The target was a MoaD/ThiS family protein from a Desulfurococcaceae archaeon.

Target sequence: MVKVRVTYIGSLADVLGLHTEVIEISSDNAVITVGELIKFLCLTRPSFKTFMGSVPLLHVFIDDKEASASDTLKEGDKVTLMPPLYEGG

Starting minibinder: MSEEERKLEESKRIFEEAWEALMEEIRENPGVLKDSHFRRRVANLELNYEEAMEGSSPALQRAILKILKQDARELVRRLRELAEEQRQ

The predicted pose of the binder on its target:
Amino acid sequence: MVKVRVTYIGSLADVLGLHTEVIEISSDNAVITVGELIKFLCLTRPSFKTFMGSVPLLHVFIDDKEASASDTLKEGDKVTLMPPLYEGG
Amino acid sequence: MSEEERKLEESKRIFEEAWEALMEEIRENPGVLKDSHFRRRVANLELNYEEAMEGSSPALQRAILKILKQDARELVRRLRELAEEQRQ
């Protein structure tokens, strides 16, 4: 069982209707990863799943460092989820 | 000041310009605030900014500011659509 604070940036916050929340997740594995957090959000937040289908990628930061799906989460981590920046102005 | 500090200050200035443009459009069209989705988007934009400036590294702050600048500009476009709809 791990509690992390997830912060949604920009259009992602708009889609979800809130800019931040605490997520409590667990896994049968000994390790909880960024990928498992994303899967959990897709399964439990329909608007998040729809948003994920509309973008080519999502940028994830653990604290201040960009992370990949295989990176692990620990209790109290701050996870920032950012949509991609579109080109053009 | 360092190159990183200069880039951050430029990003802040650019965002602040976009934010002020949005605020001016709202002052000119206050009826758009009757739309709850528009209000929520503006509130989330401000909360994203405040949280980032208080707790994020300069590099993450710059990345967030680029997204928020684009969001502020998109909200101006959305505001203009709402204002036109409200004029009938």

All structures and outcomes here came from computational prediction, and none was confirmed by experiment.

The first variant changed arginine 41 to glutamine in the binder's third helix, and it ranked level with the starting design, which remained the baseline. Arg41 had packed against the target's Asp14 and formed a salt bridge with it. Neutral glutamine could not make that bridge, and the binder took up a different pose, with Gln41 against the target's Tyr86. The bridge may therefore have helped set the orientation, although a comparable ranking was possible without it.

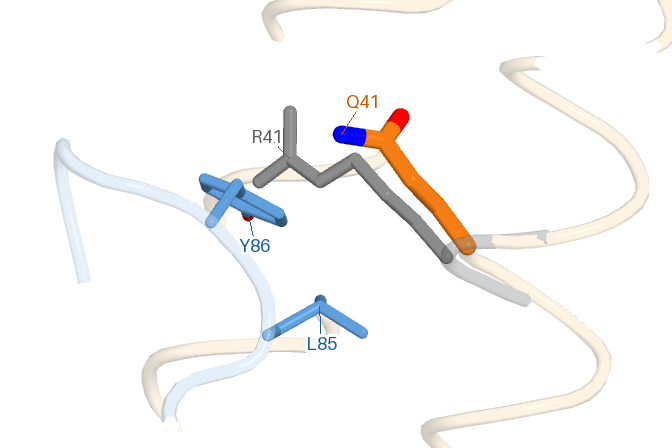
Arginine 41 to glutamine near target Leu85 and Tyr86, with the old binder laid onto the new pose, the old side chain in gray, the new one in orange and target residues in blue. These views use one predicted model apiece and draw its polar contacts as dashes; the discussion ignores those that don't recur across predictions.

Swapping glutamate 51 to leucine, further along helix 3, ranked far worse. Glu51 had hydrogen-bonded to the target's Thr7 and His19 and formed a salt bridge with its Lys78, whereas leucine only packed against His19. The binder's Asn44 gained a hydrogen bond to target Asp14, but packing on target Ala13, Gly17 and Met82 was lost. A hydrocarbon side chain was probably a poor match for this polar, charged patch.

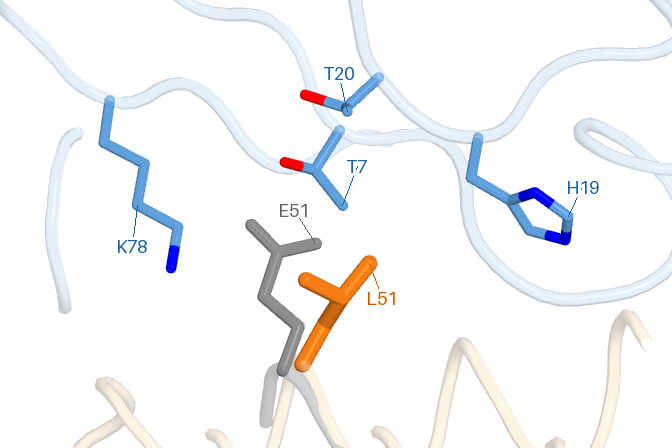
Glutamate 51 to leucine, with target Thr7, His19, Thr20 and Lys78.

With asparagine 48 to leucine, also in helix 3, the design ranked far worse. Asn48 had hydrogen-bonded to the backbone of the target's Tyr8 and Gly10 while resting on Ile9. The variant had no reliable pose, so its contacts could not be read. Leucine is close to asparagine in size but lacks the amide, which suggested that the backbone hydrogen bonds were what mattered.

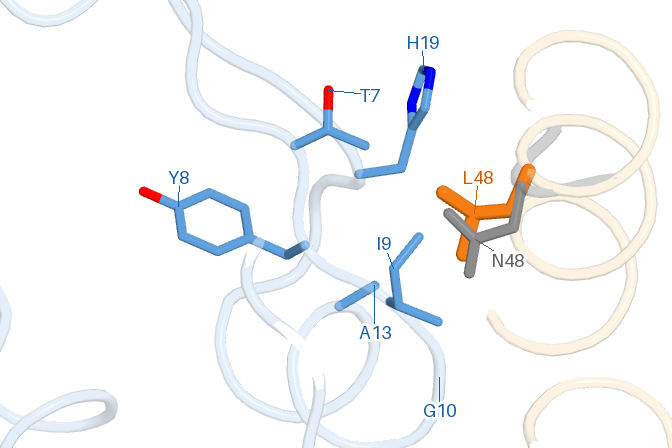
Asparagine 48 to leucine, laid onto the earlier design's pose, with target Thr7, Tyr8, Ile9, Gly10, Ala13 and His19.

Changing arginine 41 to glutamate ranked worse than the baseline. The salt bridge to the target's Asp14 disappeared and the binder shifted, leaving Glu41 against target Leu85 and Tyr86 with a hydrogen bond to the backbone of Glu87. In the original pose, this swap would have brought two negative charges together, which may have encouraged the move.

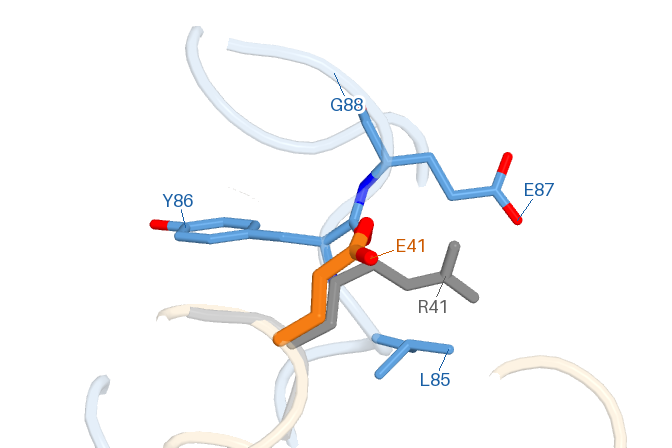
Arginine 41 to glutamate near target Leu85, Tyr86, Glu87 and Gly88, with the old binder laid onto the new pose.

A variant carrying leucine 47 to glycine in helix 3 ranked better and became the baseline. Leu47 had packed on the target's His19, which glycine only grazed. The binder's Glu51 gained packing on target Thr7 but lost its hydrogen bond to His19, and binder Ile64 and Ile67 lost their packing on target Met82 and Pro83, respectively. These losses offered no obvious reason for an improvement. One possibility was that removing bulk beside His19 let the helix settle more comfortably, despite glycine's usual cost to helix stability.

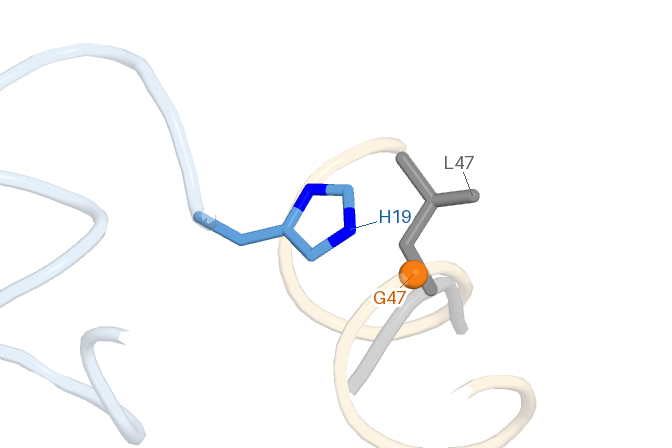
Leucine 47 to glycine, with target His19.

Two swaps together, arginine 41 to tyrosine and serine 56 to tryptophan, ranked far worse than the Gly47 baseline. Arg41 had supplied the salt bridge to the target's Asp14, while Ser56, in the loop between helices 3 and 4, had only brushed target Asp64 and Lys78. The variant could not be placed on the target with confidence. Loss of the charge, crowding by the aromatic rings, or both could have been responsible, and the effects could not be separated.

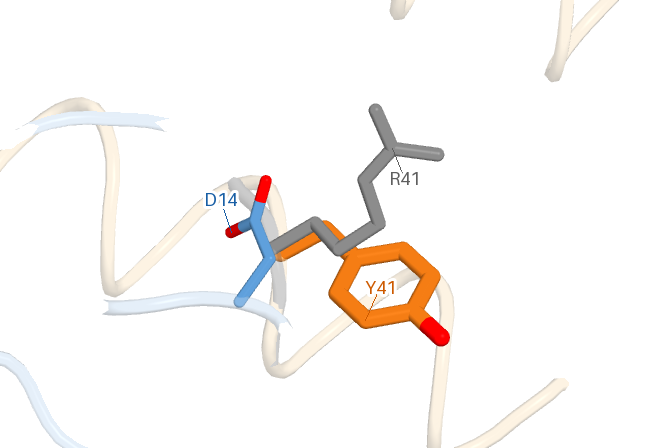
Arginine 41 to tyrosine, laid onto the earlier design's pose, with target Asp14.

On its own, arginine 41 to asparagine ranked worse. The binder again changed pose, trading the salt bridge with target Asp14 for packing on target Leu85 and Tyr86 and a hydrogen bond to the Tyr86 backbone. Every single swap at position 41 had now moved the binder, consistent with the long, positive arginine holding it in register. The contacts did not show why glutamine had been tolerated better than asparagine.

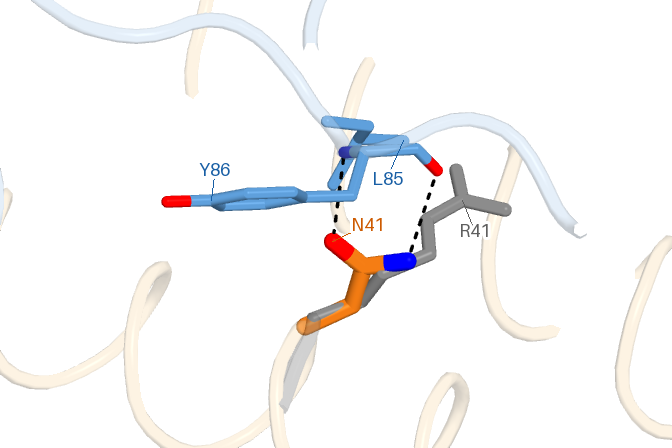
Arginine 41 to asparagine near target Leu85 and Tyr86, with the old binder laid onto the new pose.

The variant with asparagine 44 to alanine, one turn along the same helix, ranked far worse. Asn44 had hydrogen-bonded to the backbone of the target's Ala13 and packed against Ala13, Leu18 and His19. Ala44 ended up in a different pose, making only slight contact with target Leu85 and Glu87. A methyl group could neither form the hydrogen bond nor fill the same space, and either loss may have unseated the helix.

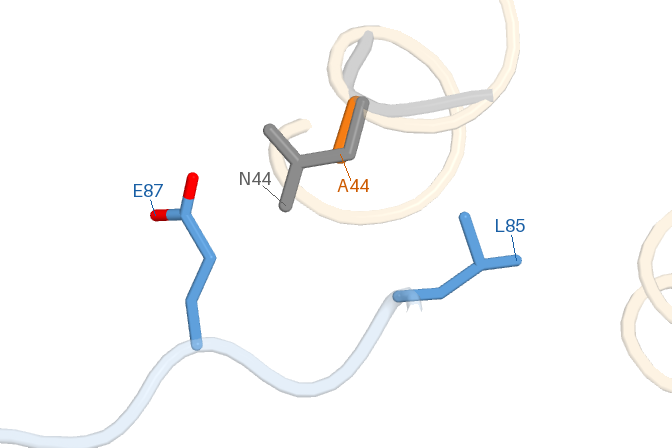
Asparagine 44 to alanine near target Leu85 and Glu87, with the old binder laid onto the new pose.

In the binder's fourth helix, glutamine 70 to methionine left the ranking about the same, and the swap was not kept. In the baseline, Gln70 had only skimmed the target's Leu85 and Tyr86, and Met70 likewise skimmed Leu85. The binder's Ile67 regained its packing on target Pro83. Position 70 seemed too peripheral for a more hydrophobic side chain to make much difference.

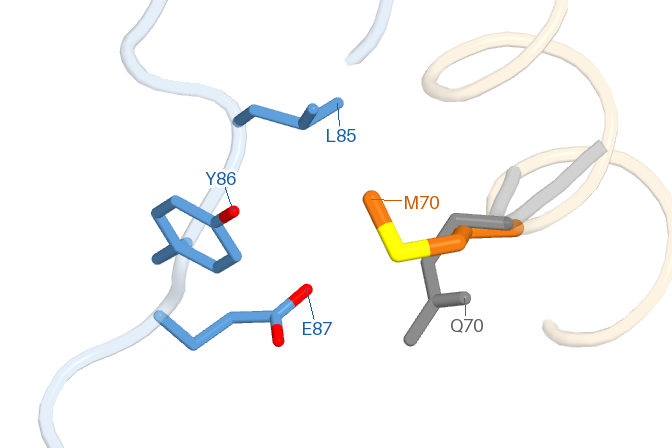
Glutamine 70 to methionine, with target Leu85, Tyr86 and Glu87.

Replacing the amide with an acid, asparagine 44 to aspartate, ranked worse. The binder left the pose in which Asn44 met the target's Ala13, Leu18 and His19, and Asp44 instead packed on target Leu85 and hydrogen-bonded to the backbone of Tyr86. Aspartate has nearly the shape of asparagine, but it is negatively charged and cannot donate a side-chain hydrogen bond. Together with the alanine result, this suggested that the site called for the neutral amide itself.

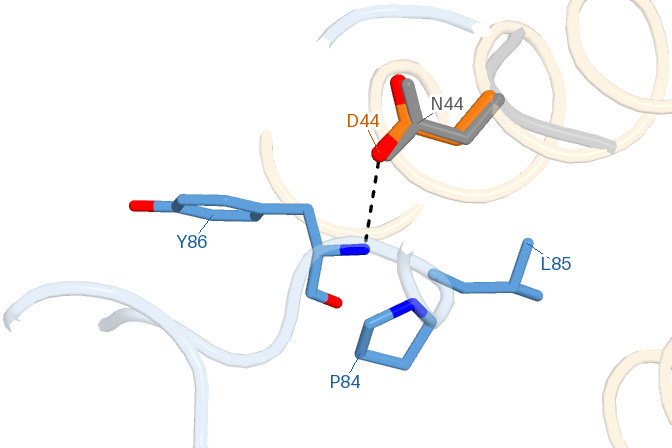
Asparagine 44 to aspartate near target Pro84, Leu85 and Tyr86, with the old binder laid onto the new pose.

When glutamate 51 to leucine was made on the Gly47 baseline, it ranked worse. Here Glu51 had packed on the target's Thr7 and Lys78, with a hydrogen bond to the first and a salt bridge to the second. Leu51 lay against target Thr20 instead, and binder Ile67 picked up target Pro83. In both backgrounds, the new packing apparently failed to make up for the lost polar interactions.

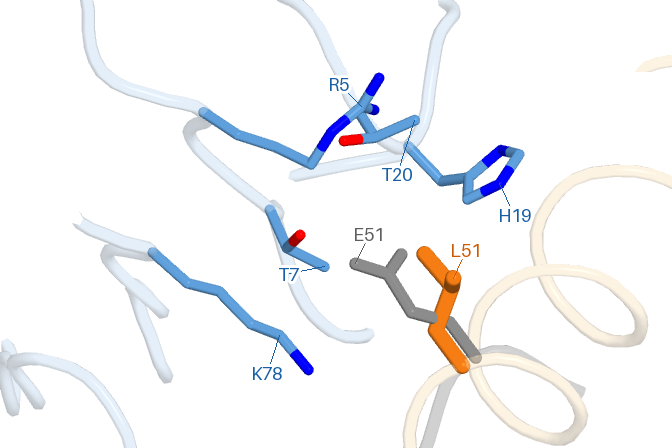
Glutamate 51 to leucine, with target Arg5, Thr7, His19, Thr20 and Lys78.

The swap of aspartate 71 to threonine in helix 4 ranked better, and it joined Gly47 in the baseline. Asp71 had packed on the target's Gly10, but its negative charge lay close to that of target Asp14. Thr71 made only light contact with Gly10, Ser11 and Asp14, while the binder's Ile67 recovered its packing on target Pro83. Relief of charge repulsion was the likeliest reason for the gain, since threonine itself added little contact.

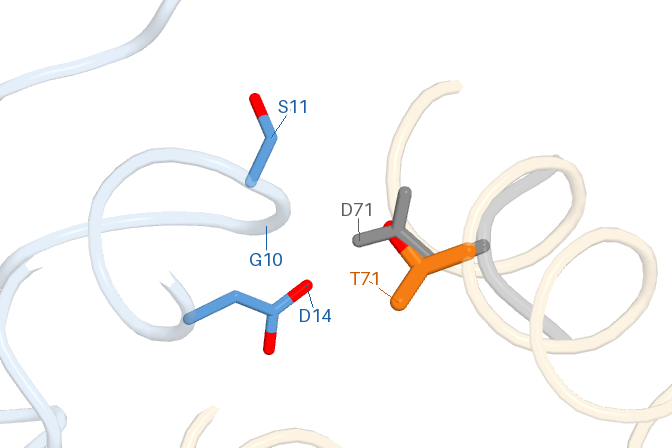
Aspartate 71 to threonine, with target Gly10, Ser11 and Asp14.

Shortening a helix 4 side chain, leucine 60 to valine, ranked worse than this baseline. Leu60 had packed on the target's Phe61. Val60 kept that contact and also met target Asp64, and binder Ile64 regained target Met82, so the contacts alone did not explain the decline. Valine is shorter and less suited to helices, and it may have covered the aromatic ring less well.

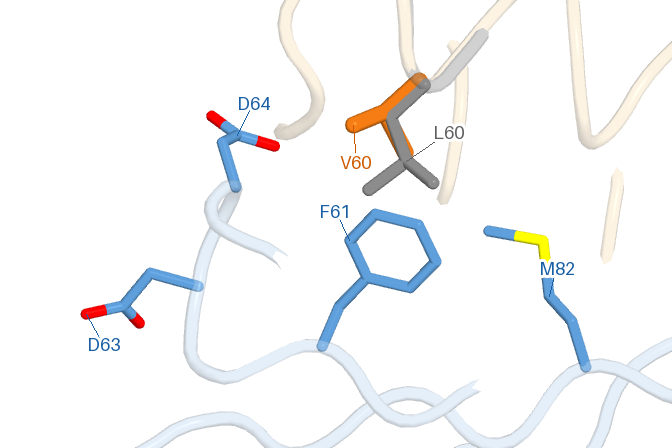
Leucine 60 to valine, with target Phe61, Asp63, Asp64 and Met82.

A variant combining alanine 63 to leucine and glutamate 74 to serine, both in helix 4, ranked better, and both swaps entered the baseline. Ala63 had packed only on the target's Met82, whereas Leu63 reached Phe61 as well. Glu74 had grazed target Tyr86, and Ser74 had no consistent contact with the target. Fuller coverage of the hydrophobic patch was a plausible explanation, but removing a negative charge could also have helped, and neither swap was tested alone.

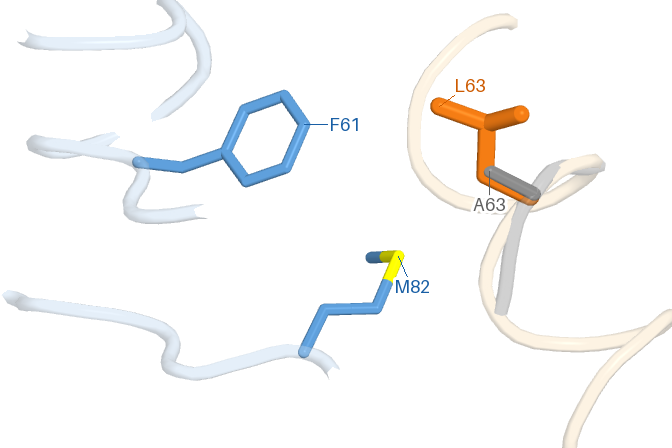
Alanine 63 to leucine, with target Phe61 and Met82.

Putting bulk back into helix 3, with glycine 47 to phenylalanine, ranked worse. Phe47 packed on the target's His19, which glycine had hardly touched, but the binder's Asn44 lost the hydrogen bond it made to the His19 backbone in this baseline. Both leucine and phenylalanine had now compared poorly with glycine. A large side chain here probably interfered with the fit of the neighboring polar residues.

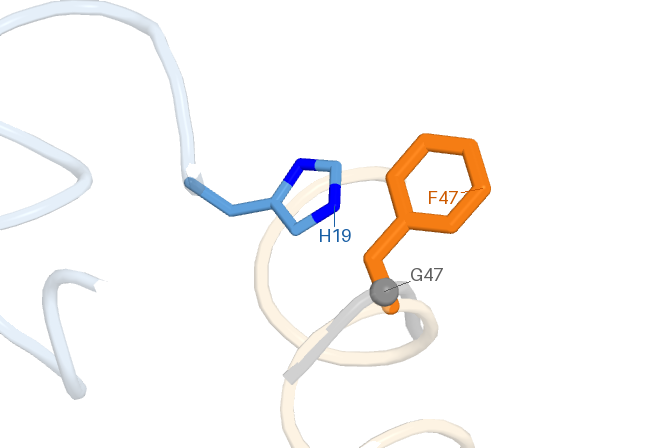
Glycine 47 to phenylalanine, with target His19.

Made on the current baseline, asparagine 48 to leucine ranked far worse. Asn48 had still been packing on the target's Ile9 and hydrogen-bonding to the backbone of Tyr8 and Gly10, and once more no dependable pose emerged without it. The improvements elsewhere did not compensate, which supported the view that this amide was a central anchor.

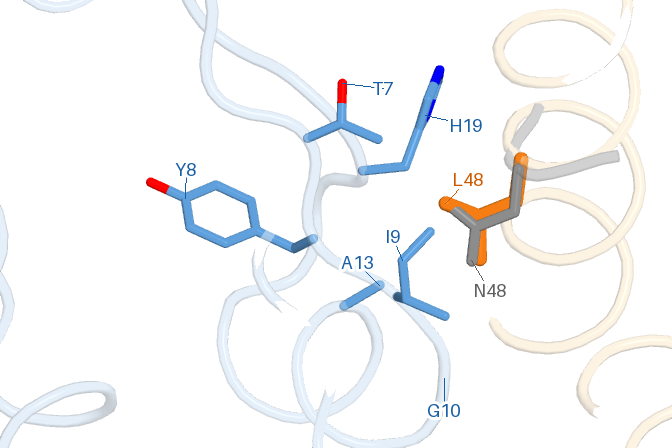
Asparagine 48 to leucine, laid onto the earlier design's pose, with target Thr7, Tyr8, Ile9, Gly10, Ala13 and His19.

The best design overall carried leucine 47 to glycine, alanine 63 to leucine, aspartate 71 to threonine and glutamate 74 to serine. It ranked far better than the start, and its interface was predicted with confidence.

Final sequence: MSEEERKLEESKRIFEEAWEALMEEIRENPGVLKDSHFRRRVANLEGNYEEAMEGSSPALQRLILKILKQTARSLVRRLRELAEEQRQ

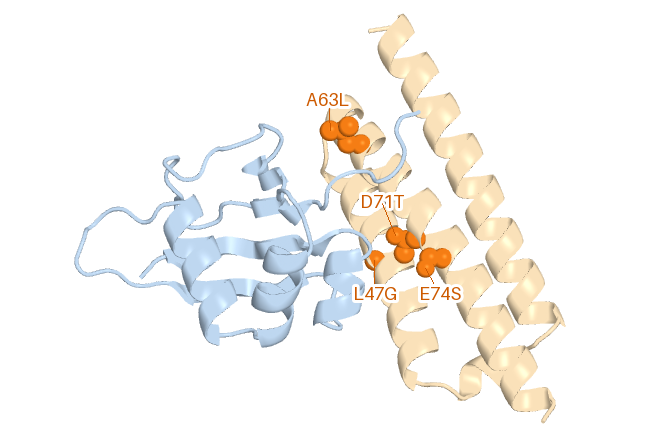
The whole final complex, with the target in pale blue, the binder in pale orange and the side chains that differ from the start as orange spheres.

Against this target, the predictions favored precisely placed polar groups on the binder's helix 3. Asn48 bonded to the target backbone at Tyr8 and Gly10, and Asn44 to the backbone at Ala13 or His19, depending on the design. Beside these amides, the acidic Glu51 met target Thr7 and Lys78, and the basic Arg41 met target Asp14 and appeared to fix the pose. On helix 4 they favored hydrophobic side chains, with Leu60 and Leu63 over the target's Phe61 and Met82 patch, Ile64 on target Ile9, and Ile67 spanning target Ile9, Met82, Pro83 and Leu85. Binder Arg40, Ser57 and Lys66 added contacts with target Gly17, Asp64 and Leu85, respectively, but were never varied.

The predictions also favored leaving room at binder position 47, beside the target's His19, and a neutral residue at position 71, near its Asp14. They argued against hydrophobic replacements for the polar anchors, an acid at position 41 or 44, and shortening Leu60 to valine.